How does a small helical protein hold on to a surface where oily and charged groups lie side by side? That is the problem posed by the ribosomal silencing factor RsfS from Coriobacteriales. Its site mixes aromatic rings and leucines with acidic side chains, an arginine and exposed backbone, and any polar group that a binder strips of water needs a new partner.

The target sequence is: MAVTPLELAKAAAVAADDKKATDLVLIDLCEASDVCDYFLICTAANAPQMDATVDAICEKVGANCGEKPLSIEGRAQTGWVLMDYGAVVVHVFRPEAREYFRLENLWGDAPRVDLS

We start from this 76-residue minibinder: MSEAERAAERYLGKNKRRDVRLAFKLYMLLEGSGFYSREERRREAREAREEFSEASREYPSSVRRLGEIILREIER

This is the structural model for those sequences.
């Protein structure tokens, strides 16, 4: 049985939290977009932490869900990394990029998933 | 809001699932003109144009037009 998109998104969130990423937001896009079912957005304080977070997400999602990213865009030095898992898209931002782009505001009306 | 910014928002909403990486790359380059250096933007724009040329061959013409509007602004 395949892991659901929500289960994958939560595994990614756990991995990001394990690496001390902050401001984790999981947006439910199932009704709002045909791009994907969920966006996970988080903040890593610096480039090394961003690299560690991306690696941890790859490891956890691979181990727990059997999935690899279809693609990864961006680099830690640019301040924004996107990990495309198809139905789930993960965004890791540095703080200044998170504030500048405010990507989650494009879907401000979409439900958020409680990660607590 | 500029024509390119409106095009970017529509492009993000209309792009196919497997093109999400390119859609966000274009959005980042357009909106990030004050955030990224000119040299970084120029390099990434060339890369994005190549990717768009290949991916857009299968796009509906309306989606292809949106991406072209965005790229022209990024390349300015």

All structures and outcomes here are computed predictions, not measurements, and real binding may differ. Each variant is made from the best design so far, the incumbent, and compared with it.

## Trial 1: Phe24 and Gly32

Will the target be bound less tightly after mutating the binder's Phe24 to Met and Gly32 to Met? Yes, less tightly, the prediction says. Both sit in helix 2, where Phe24 nestles among the target's Phe39, Trp80, Leu82, His91, Leu103 and Trp107, and Gly32 only grazes Tyr100 and Phe101. The variant cannot be placed reliably. Losing the ring is a plausible cause, but so is adding bulk at position 32.

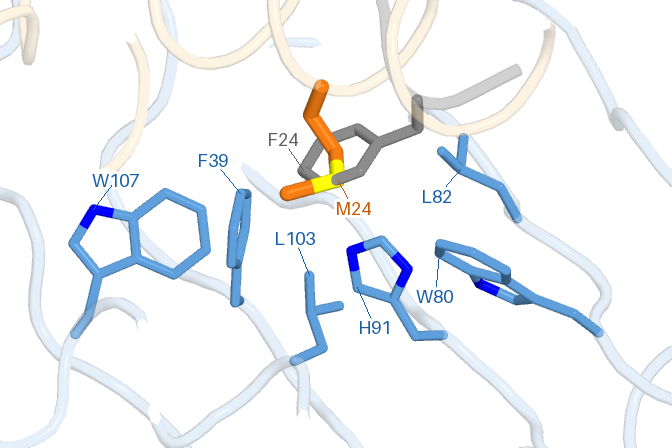
Phe24 to Met, with the old side chain gray, the new one orange and target residues, including Phe39, Trp80 and Trp107, blue. Only one of the repeated predictions is pictured each time, with dashes for its possible hydrogen bonds; the discussion ignores those that don't recur across predictions.

## Trial 2: Arg17

Suppose someone claims that Arg17 to Glu makes a better binder. Do you agree? You should disagree, as it is predicted to bind worse. From a binder loop, Arg17 hydrogen-bonds to the backbone of the target's Val35 and Gly86. Glutamate cannot donate such bonds and may be repelled by nearby aspartates, though its placement is uncertain.

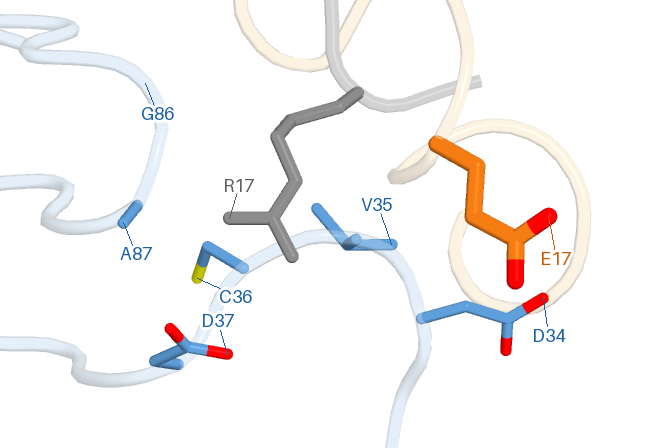
Arg17 to Glu, overlaid on the earlier pose near the target's Val35, Asp37 and Gly86.

## Trial 3: Glu31

How does Glu31 to Asp compare with the incumbent? It probably underperforms. In helix 2, the binder's Glu31 rests against the target's Phe101 and makes a backbone hydrogen bond to Tyr100. Aspartate keeps the charge but is a carbon shorter, so it may reach the ring less well. There is no dependable model of the complex to confirm this.

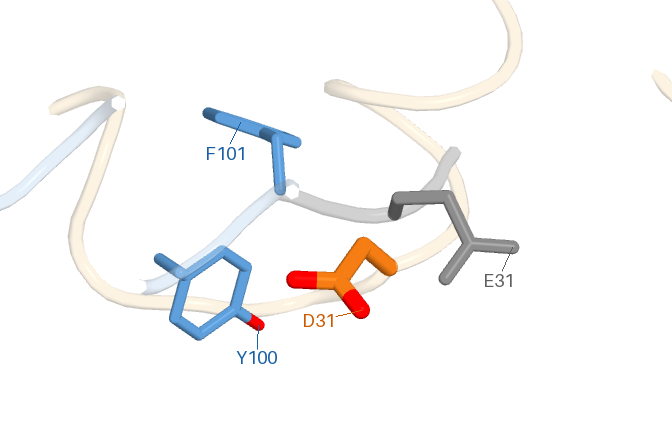
Glu31 to Asp, overlaid on the earlier pose beside the target's Tyr100 and Phe101.

## Trial 4: Gly13, Phe35 and Ser53

Does the grip loosen with Gly13 to Arg, Phe35 to Trp and Ser53 to Glu? No, it is predicted to be far tighter, and this variant becomes the incumbent. In helix 1, Gly13 hardly reaches the target's Asp34 and Val35, whereas Arg13 hydrogen-bonds to the backbone of Leu106. In helix 2, Trp35 keeps the phenylalanine's packing against the target's Glu96, Ala97, Tyr100 and Phe101 and adds a hydrogen bond to the Thr78 backbone. Position 53, in helix 3, has no lasting contact either way. The new bonds may explain the gain, but we cannot credit any single mutation.

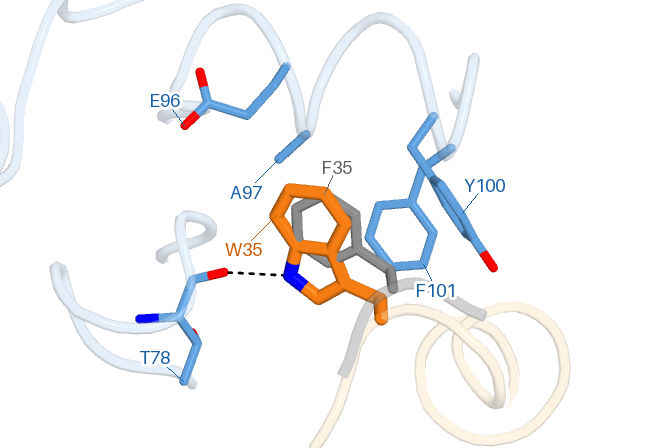
Phe35 to Trp among the target's Thr78, Glu96, Ala97, Tyr100 and Phe101.

## Trial 5: Glu9

Would you agree that Glu9 to Ser improves the binder? The prediction disagrees: it binds worse. Glu9, in helix 1, leans on the target's Leu106, which serine scarcely reaches. Even a charged side chain has a nonpolar stem, and that stem seems useful here.

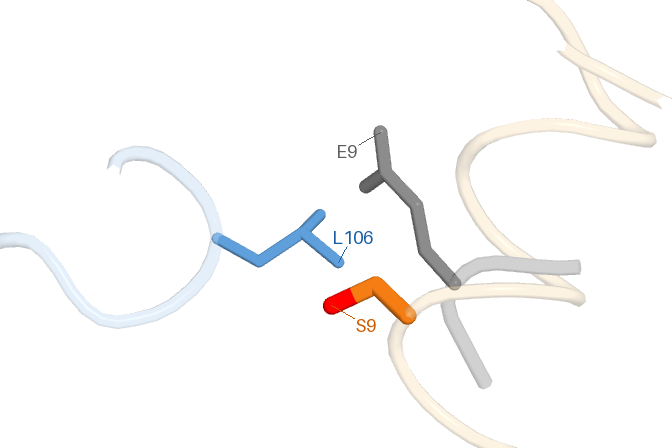
Glu9 to Ser beside the target's Leu106.

## Trial 6: Arg13, Val20 and Met28

What do Arg13 to Thr, Val20 to Lys and Met28 to Ala do together? They probably leave the design far behind the incumbent. Arg13 bonds to the target's Leu106 backbone, while in helix 2 Val20 meets the target's Asp84 and Val89, and Met28 its Trp80, Phe93 and Phe101. No clear binding arrangement emerges for the variant, perhaps because two side chains lose reach while a long, charged one crowds the interface.

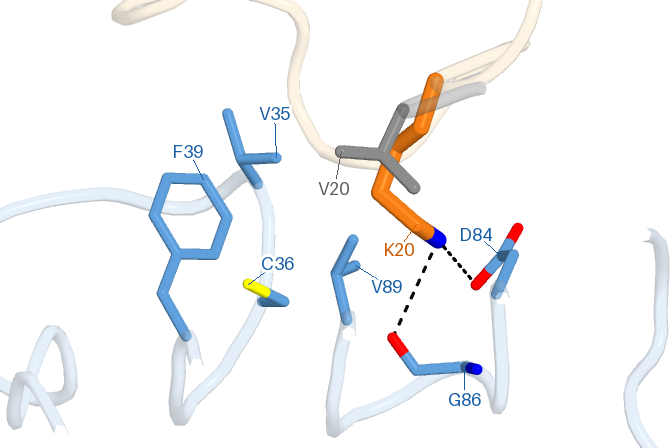
Val20 to Lys near the target's Val35, Asp84 and Val89.

## Trial 7: Arg17, Leu22 and Tyr36

Will binding weaken after Arg17 to Gly, Leu22 to Lys and Tyr36 to Leu? Yes, it is expected to weaken greatly. In the incumbent, Arg17 lies against the target's Val35 and forms a salt bridge with Asp37. The binder's loop residue Tyr36 touches the target's Phe101, and Leu22 in helix 2 has no consistent partner. Losing the bridge or the ring could matter, but the variant's position is too uncertain to tell.

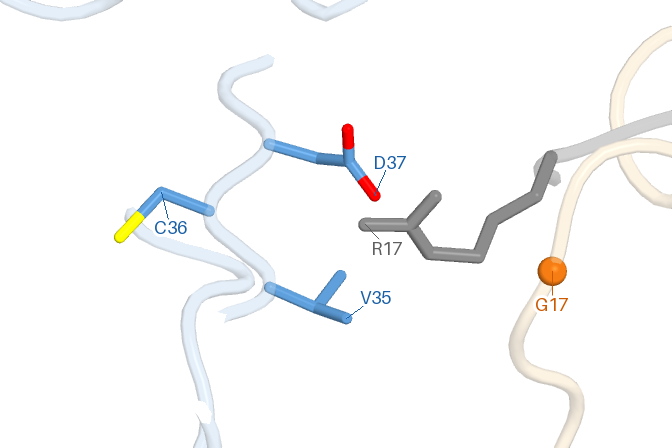
Arg17 to Gly, overlaid on the earlier pose by the target's Val35, Cys36 and Asp37.

## Trial 8: Glu31

Is it fair to claim that Glu31 to Leu gives a better binder? No, it is computed to bind worse. Leucine keeps both the backbone hydrogen bond to the target's Tyr100 and the contact with Phe101, and the binder's Val20 even gains a contact with the target's Val35. These contacts do not explain the decline.

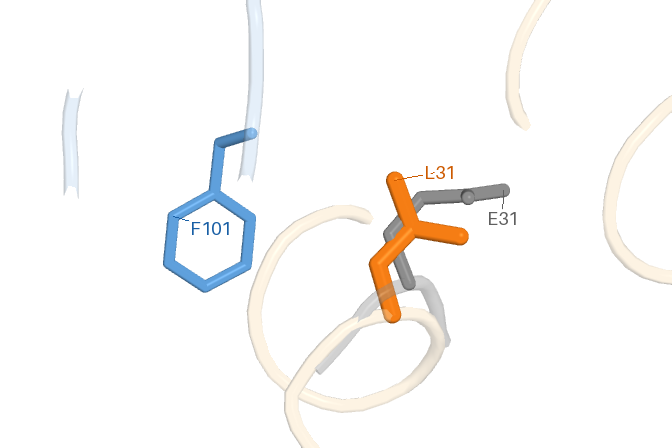
Glu31 to Leu beside the target's Phe101.

## Trial 9: Arg13, Phe24 and Met28

How would you rate Arg13 to Ile, Phe24 to Ile and Met28 to Lys against the incumbent? The variant probably falls far short. An isoleucine side chain can neither replace Arg13's bond to the target's Leu106 nor mimic the flat ring of Phe24. Lysine brings a charge to where Met28 meets the target's Trp80, Phe93 and Phe101. Any of these might be why no reliable complex is found.

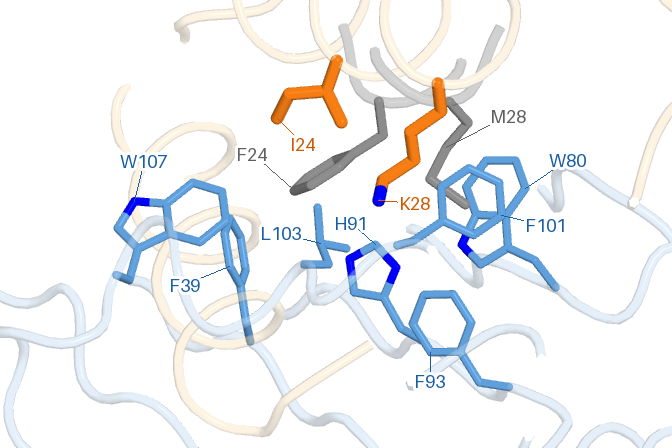
Phe24 to Ile and Met28 to Lys, overlaid on the earlier pose near the target's Phe39, Trp80 and Phe101.

## Trial 10: Tyr27, Met28 and Gly34

Is the target held less tightly after Tyr27 to Phe, Met28 to Leu and Gly34 to Asp? Yes, far less tightly, by prediction. Along helix 2, Tyr27 covers the target's Leu103 and Leu106, Met28 lies on the aromatic patch around Trp80, and the Gly34 backbone bonds to the target's Tyr100. With the variant's placement unresolved, the lost hydroxyl, the new branch and the added charge all remain suspects.

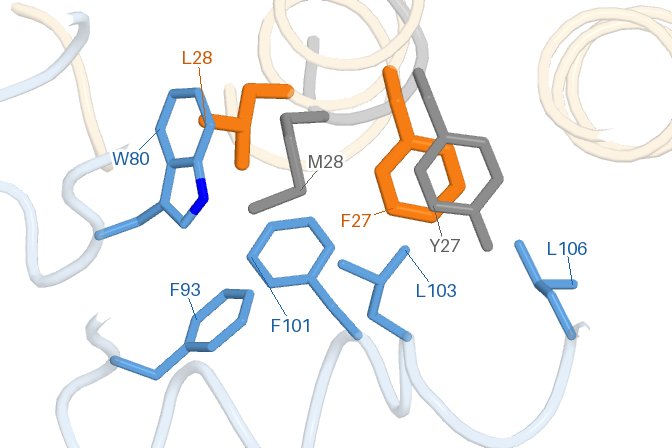
Met28 to Leu and Tyr27 to Phe near the target's Trp80, Phe101 and Leu106.

## Trial 11: Leu12, Phe24 and Glu44

Someone says that Leu12 to Ala, Phe24 to Tyr and Glu44 to Val improve binding. Agree or disagree? Disagree, since modelled binding is far worse. Leu12 in helix 1 only brushes the target's Leu106 and Trp107. Glu44 in helix 3 pairs with the target's Arg75 but also lies near its Glu73, so valine removes both an attraction and a repulsion. Tyrosine may push a hydroxyl into the largely nonpolar pocket that holds Phe24, although we have no trustworthy structure to check.

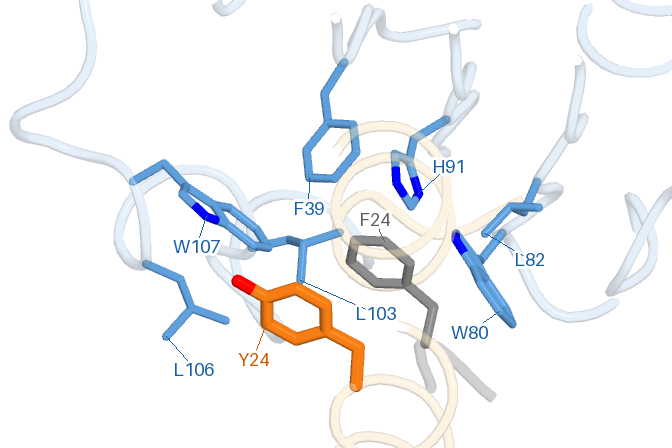
Phe24 to Tyr, overlaid on the earlier pose among the target's Phe39, Trp80, His91 and Trp107.

## Trial 12: Arg17

Where does Arg17 to Leu stand relative to the incumbent? Probably far below it. Arginine packs against the target's Val35 and pairs with Asp37, while leucine keeps no steady contact at all. As this mutation comes alone, it suggests that nonpolar bulk cannot replace arginine's reach and positive tip.

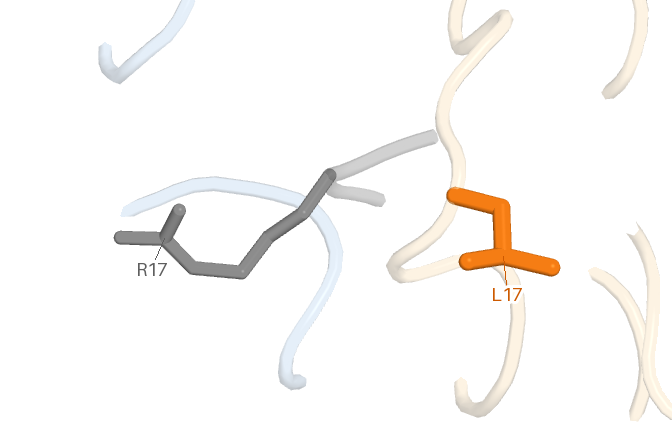
Arg17 to Leu, with the old binder overlaid on the new pose and no target residue near enough to draw.

## Trial 13: Lys16 and Trp35

Should we expect looser binding from Lys16 to Phe and Trp35 to Val? Yes, the predicted loss is large. The binder's loop residue Lys16 only skims the target's Leu29, Glu31 and Asp37. Trp35 bonds to the target's Thr78 backbone and spreads over the helix bearing Tyr100 and Phe101. Valine is probably too small for that job, but the variant has no settled position, and the loop mutation may share the blame.

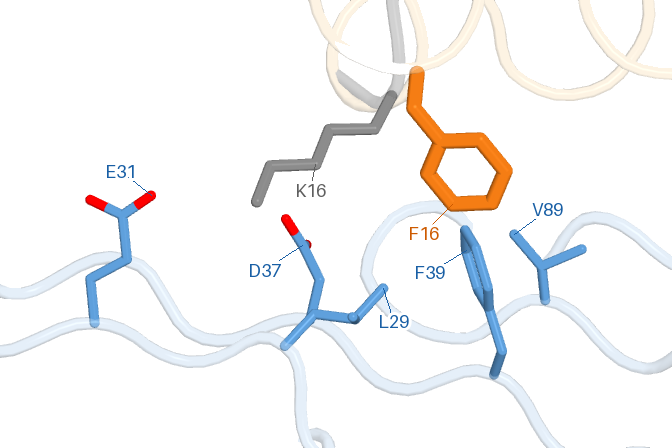
Lys16 to Phe, overlaid on the earlier pose near the target's Leu29, Glu31 and Asp37.

## Trial 14: Asn15 and Trp35

Would you accept that Asn15 to Val with Trp35 to Phe makes a better binder? You should: it is predicted to bind better, and it becomes the incumbent. In the binder's loop, Asn15 has no stable partner, but Val15 meets the target's Val35. The binder's Val20 now touches Val35 too, and Arg17 reaches the target's Gly86. Phe35 keeps the tryptophan's packing without its bond to Thr78, and Gly34 loses its bond to the target's Tyr100. Better packing around the loop may outweigh those losses, though neither mutation is tested alone.

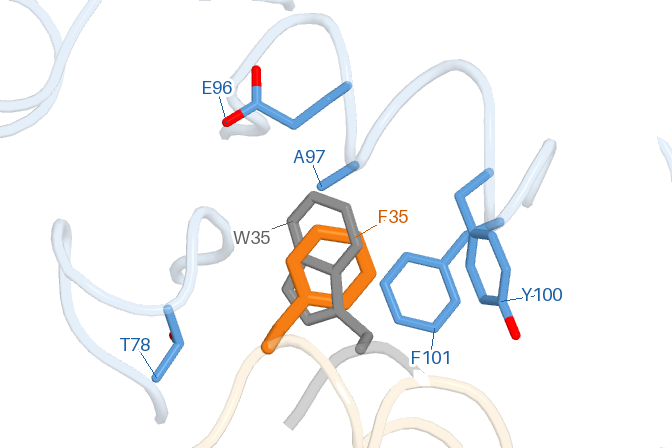
Trp35 to Phe among the target's Thr78, Ala97, Tyr100 and Phe101.

## Trial 15: Arg21, Phe24 and Glu44

How does the binder fare with Arg21 to Glu, Phe24 to Met and Glu44 to Gln? Probably much worse than the incumbent. Arg21, in helix 2, touches the target's Leu82 and forms a salt bridge with Glu73, which glutamate would be expected to repel. The pocket also loses the ring of Phe24. Neutralizing the binder's Glu44 near Glu73 apparently cannot compensate, and the variant cannot be docked with confidence.

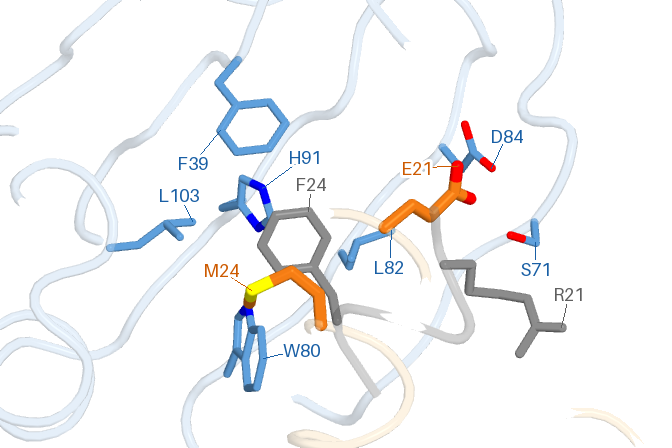
Phe24 to Met and Arg21 to Glu near the target's Phe39, Trp80 and Leu82.

## Trial 16: Glu31

Will the present incumbent bind less tightly after Glu31 to Leu? No, more tightly, according to the prediction, and the mutation is carried forward. Both residues touch the target's Phe101 and bond through their backbone to Tyr100. Leucine may suit an aromatic neighbour, yet the same mutation loses in trial 8. Its value seems to depend on the background, which now differs at positions 15 and 35, in a way these contacts do not reveal.

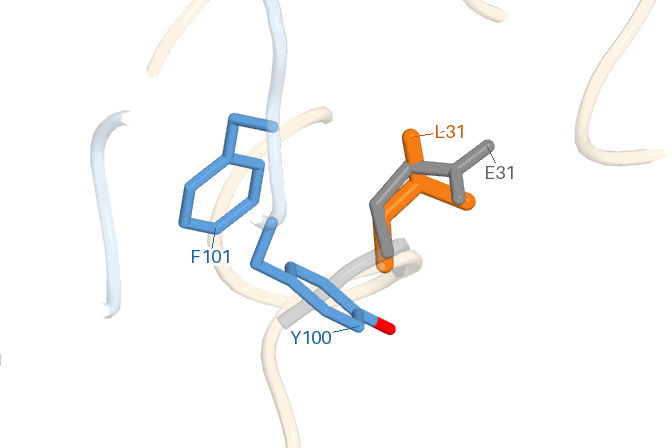
Glu31 to Leu beside the target's Tyr100 and Phe101.

## Trial 17: Met28 and Glu40

Do you agree that Met28 to Glu with Glu40 to Lys beats the incumbent? You should not, as computed binding is far worse. Met28 here lies against the target's Glu73 and Trp80. Glu28 gains a salt bridge to the target's Arg75 and a hydrogen bond to Thr78, but sets a charged side chain against Trp80 and Phe101. In helix 3, Lys40 touches the target's Gln77 and gives up Glu40's bridge to Arg75. Other contacts shift, with the binder's Lys25 leaving Glu73 and Phe35 leaving Ala97. The new polar bonds may not repay the cost of burying a charge and losing the old bridge.

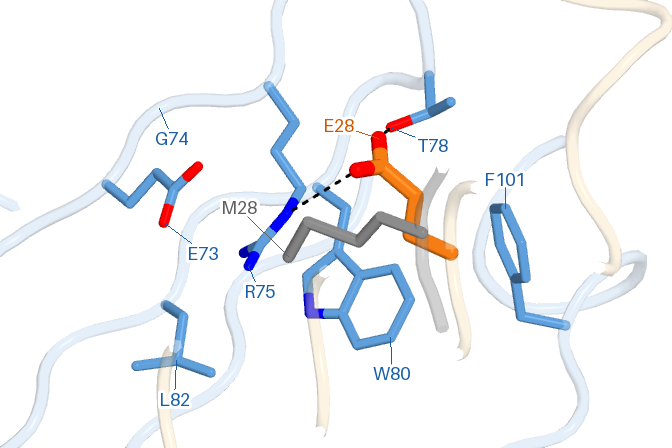
Met28 to Glu among the target's Arg75, Thr78, Trp80 and Phe101.

## Trial 18: Arg17, Val20 and Phe24

How would you judge Arg17 to Gly, Val20 to Pro and Phe24 to Leu? The variant probably underperforms the incumbent by a wide margin. Glycine removes the side chain that bonds to the target's Val35 backbone and Asp37. Proline may distort helix 2 where Val20 meets the target's Val35 and Val89, and leucine offers the pocket no ring. These remain inferences, since no convincing complex is predicted.

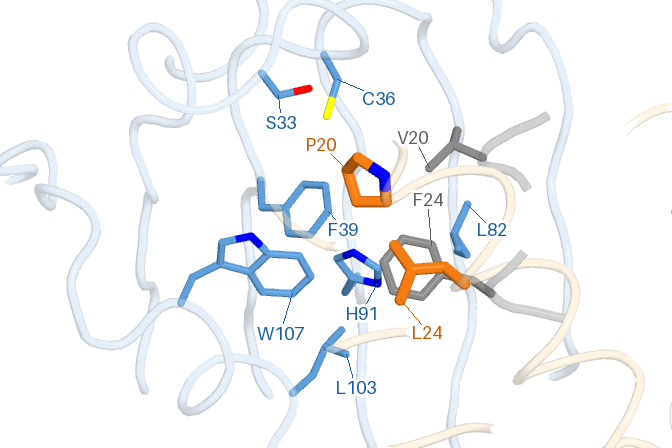
Phe24 to Leu and Val20 to Pro near the target's Phe39, Leu82 and Trp107.

## What the predictions favor

The best design overall comes from trial 16. It differs from the start by Gly13 to Arg, Asn15 to Val, Glu31 to Leu and Ser53 to Glu, with position 35 back at phenylalanine. It is predicted to bind far better than the start, with a confidently modelled interface.

Its sequence is: MSEAERAAERYLRKVKRRDVRLAFKLYMLLLGSGFYSREERRREAREAREEFEEASREYPSSVRRLGEIILREIER

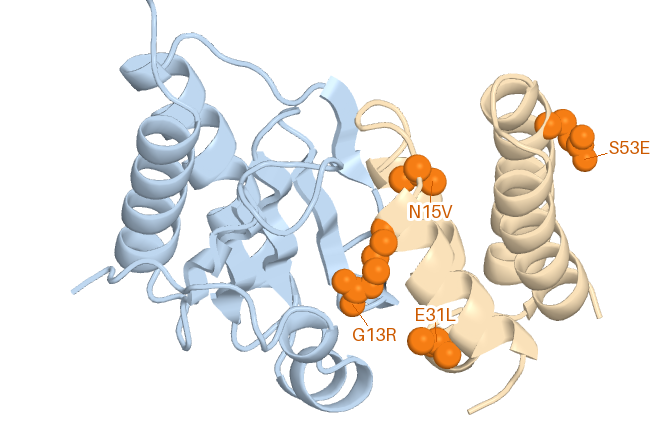
The final complex, with the target pale blue, the binder pale orange and side chains that differ from the start as orange spheres.

The predictions favor a nonpolar face on the binder's helix 2. At its centre, Phe24 fills the pocket lined by the target's Phe39, Trp80 and Trp107, flanked by a compact Val20, an aromatic Tyr27 and a flexible, uncharged Met28. Position 35 offers a ring to the target's Tyr100 and Phe101, and both Phe and Trp appear in improved designs. Leucine at 31 is favored only in the later background.

Around that face, the favored binder has Arg17 reaching the target's Val35 and Asp37, Val15 against Val35, and Glu9 and Arg13 at Leu106. Its Arg21 and Glu40 offer opposite charges to the target's Glu73 and Arg75.

Single mutations argue against putting Glu or Leu in place of Arg17, and against shortening the side chains at 9 and 31. The predictions also disfavor every variant that replaces Phe24 or Met28, loses the ring at 35 or reverses the charge at 21 or 40, although those changes always come with other mutations.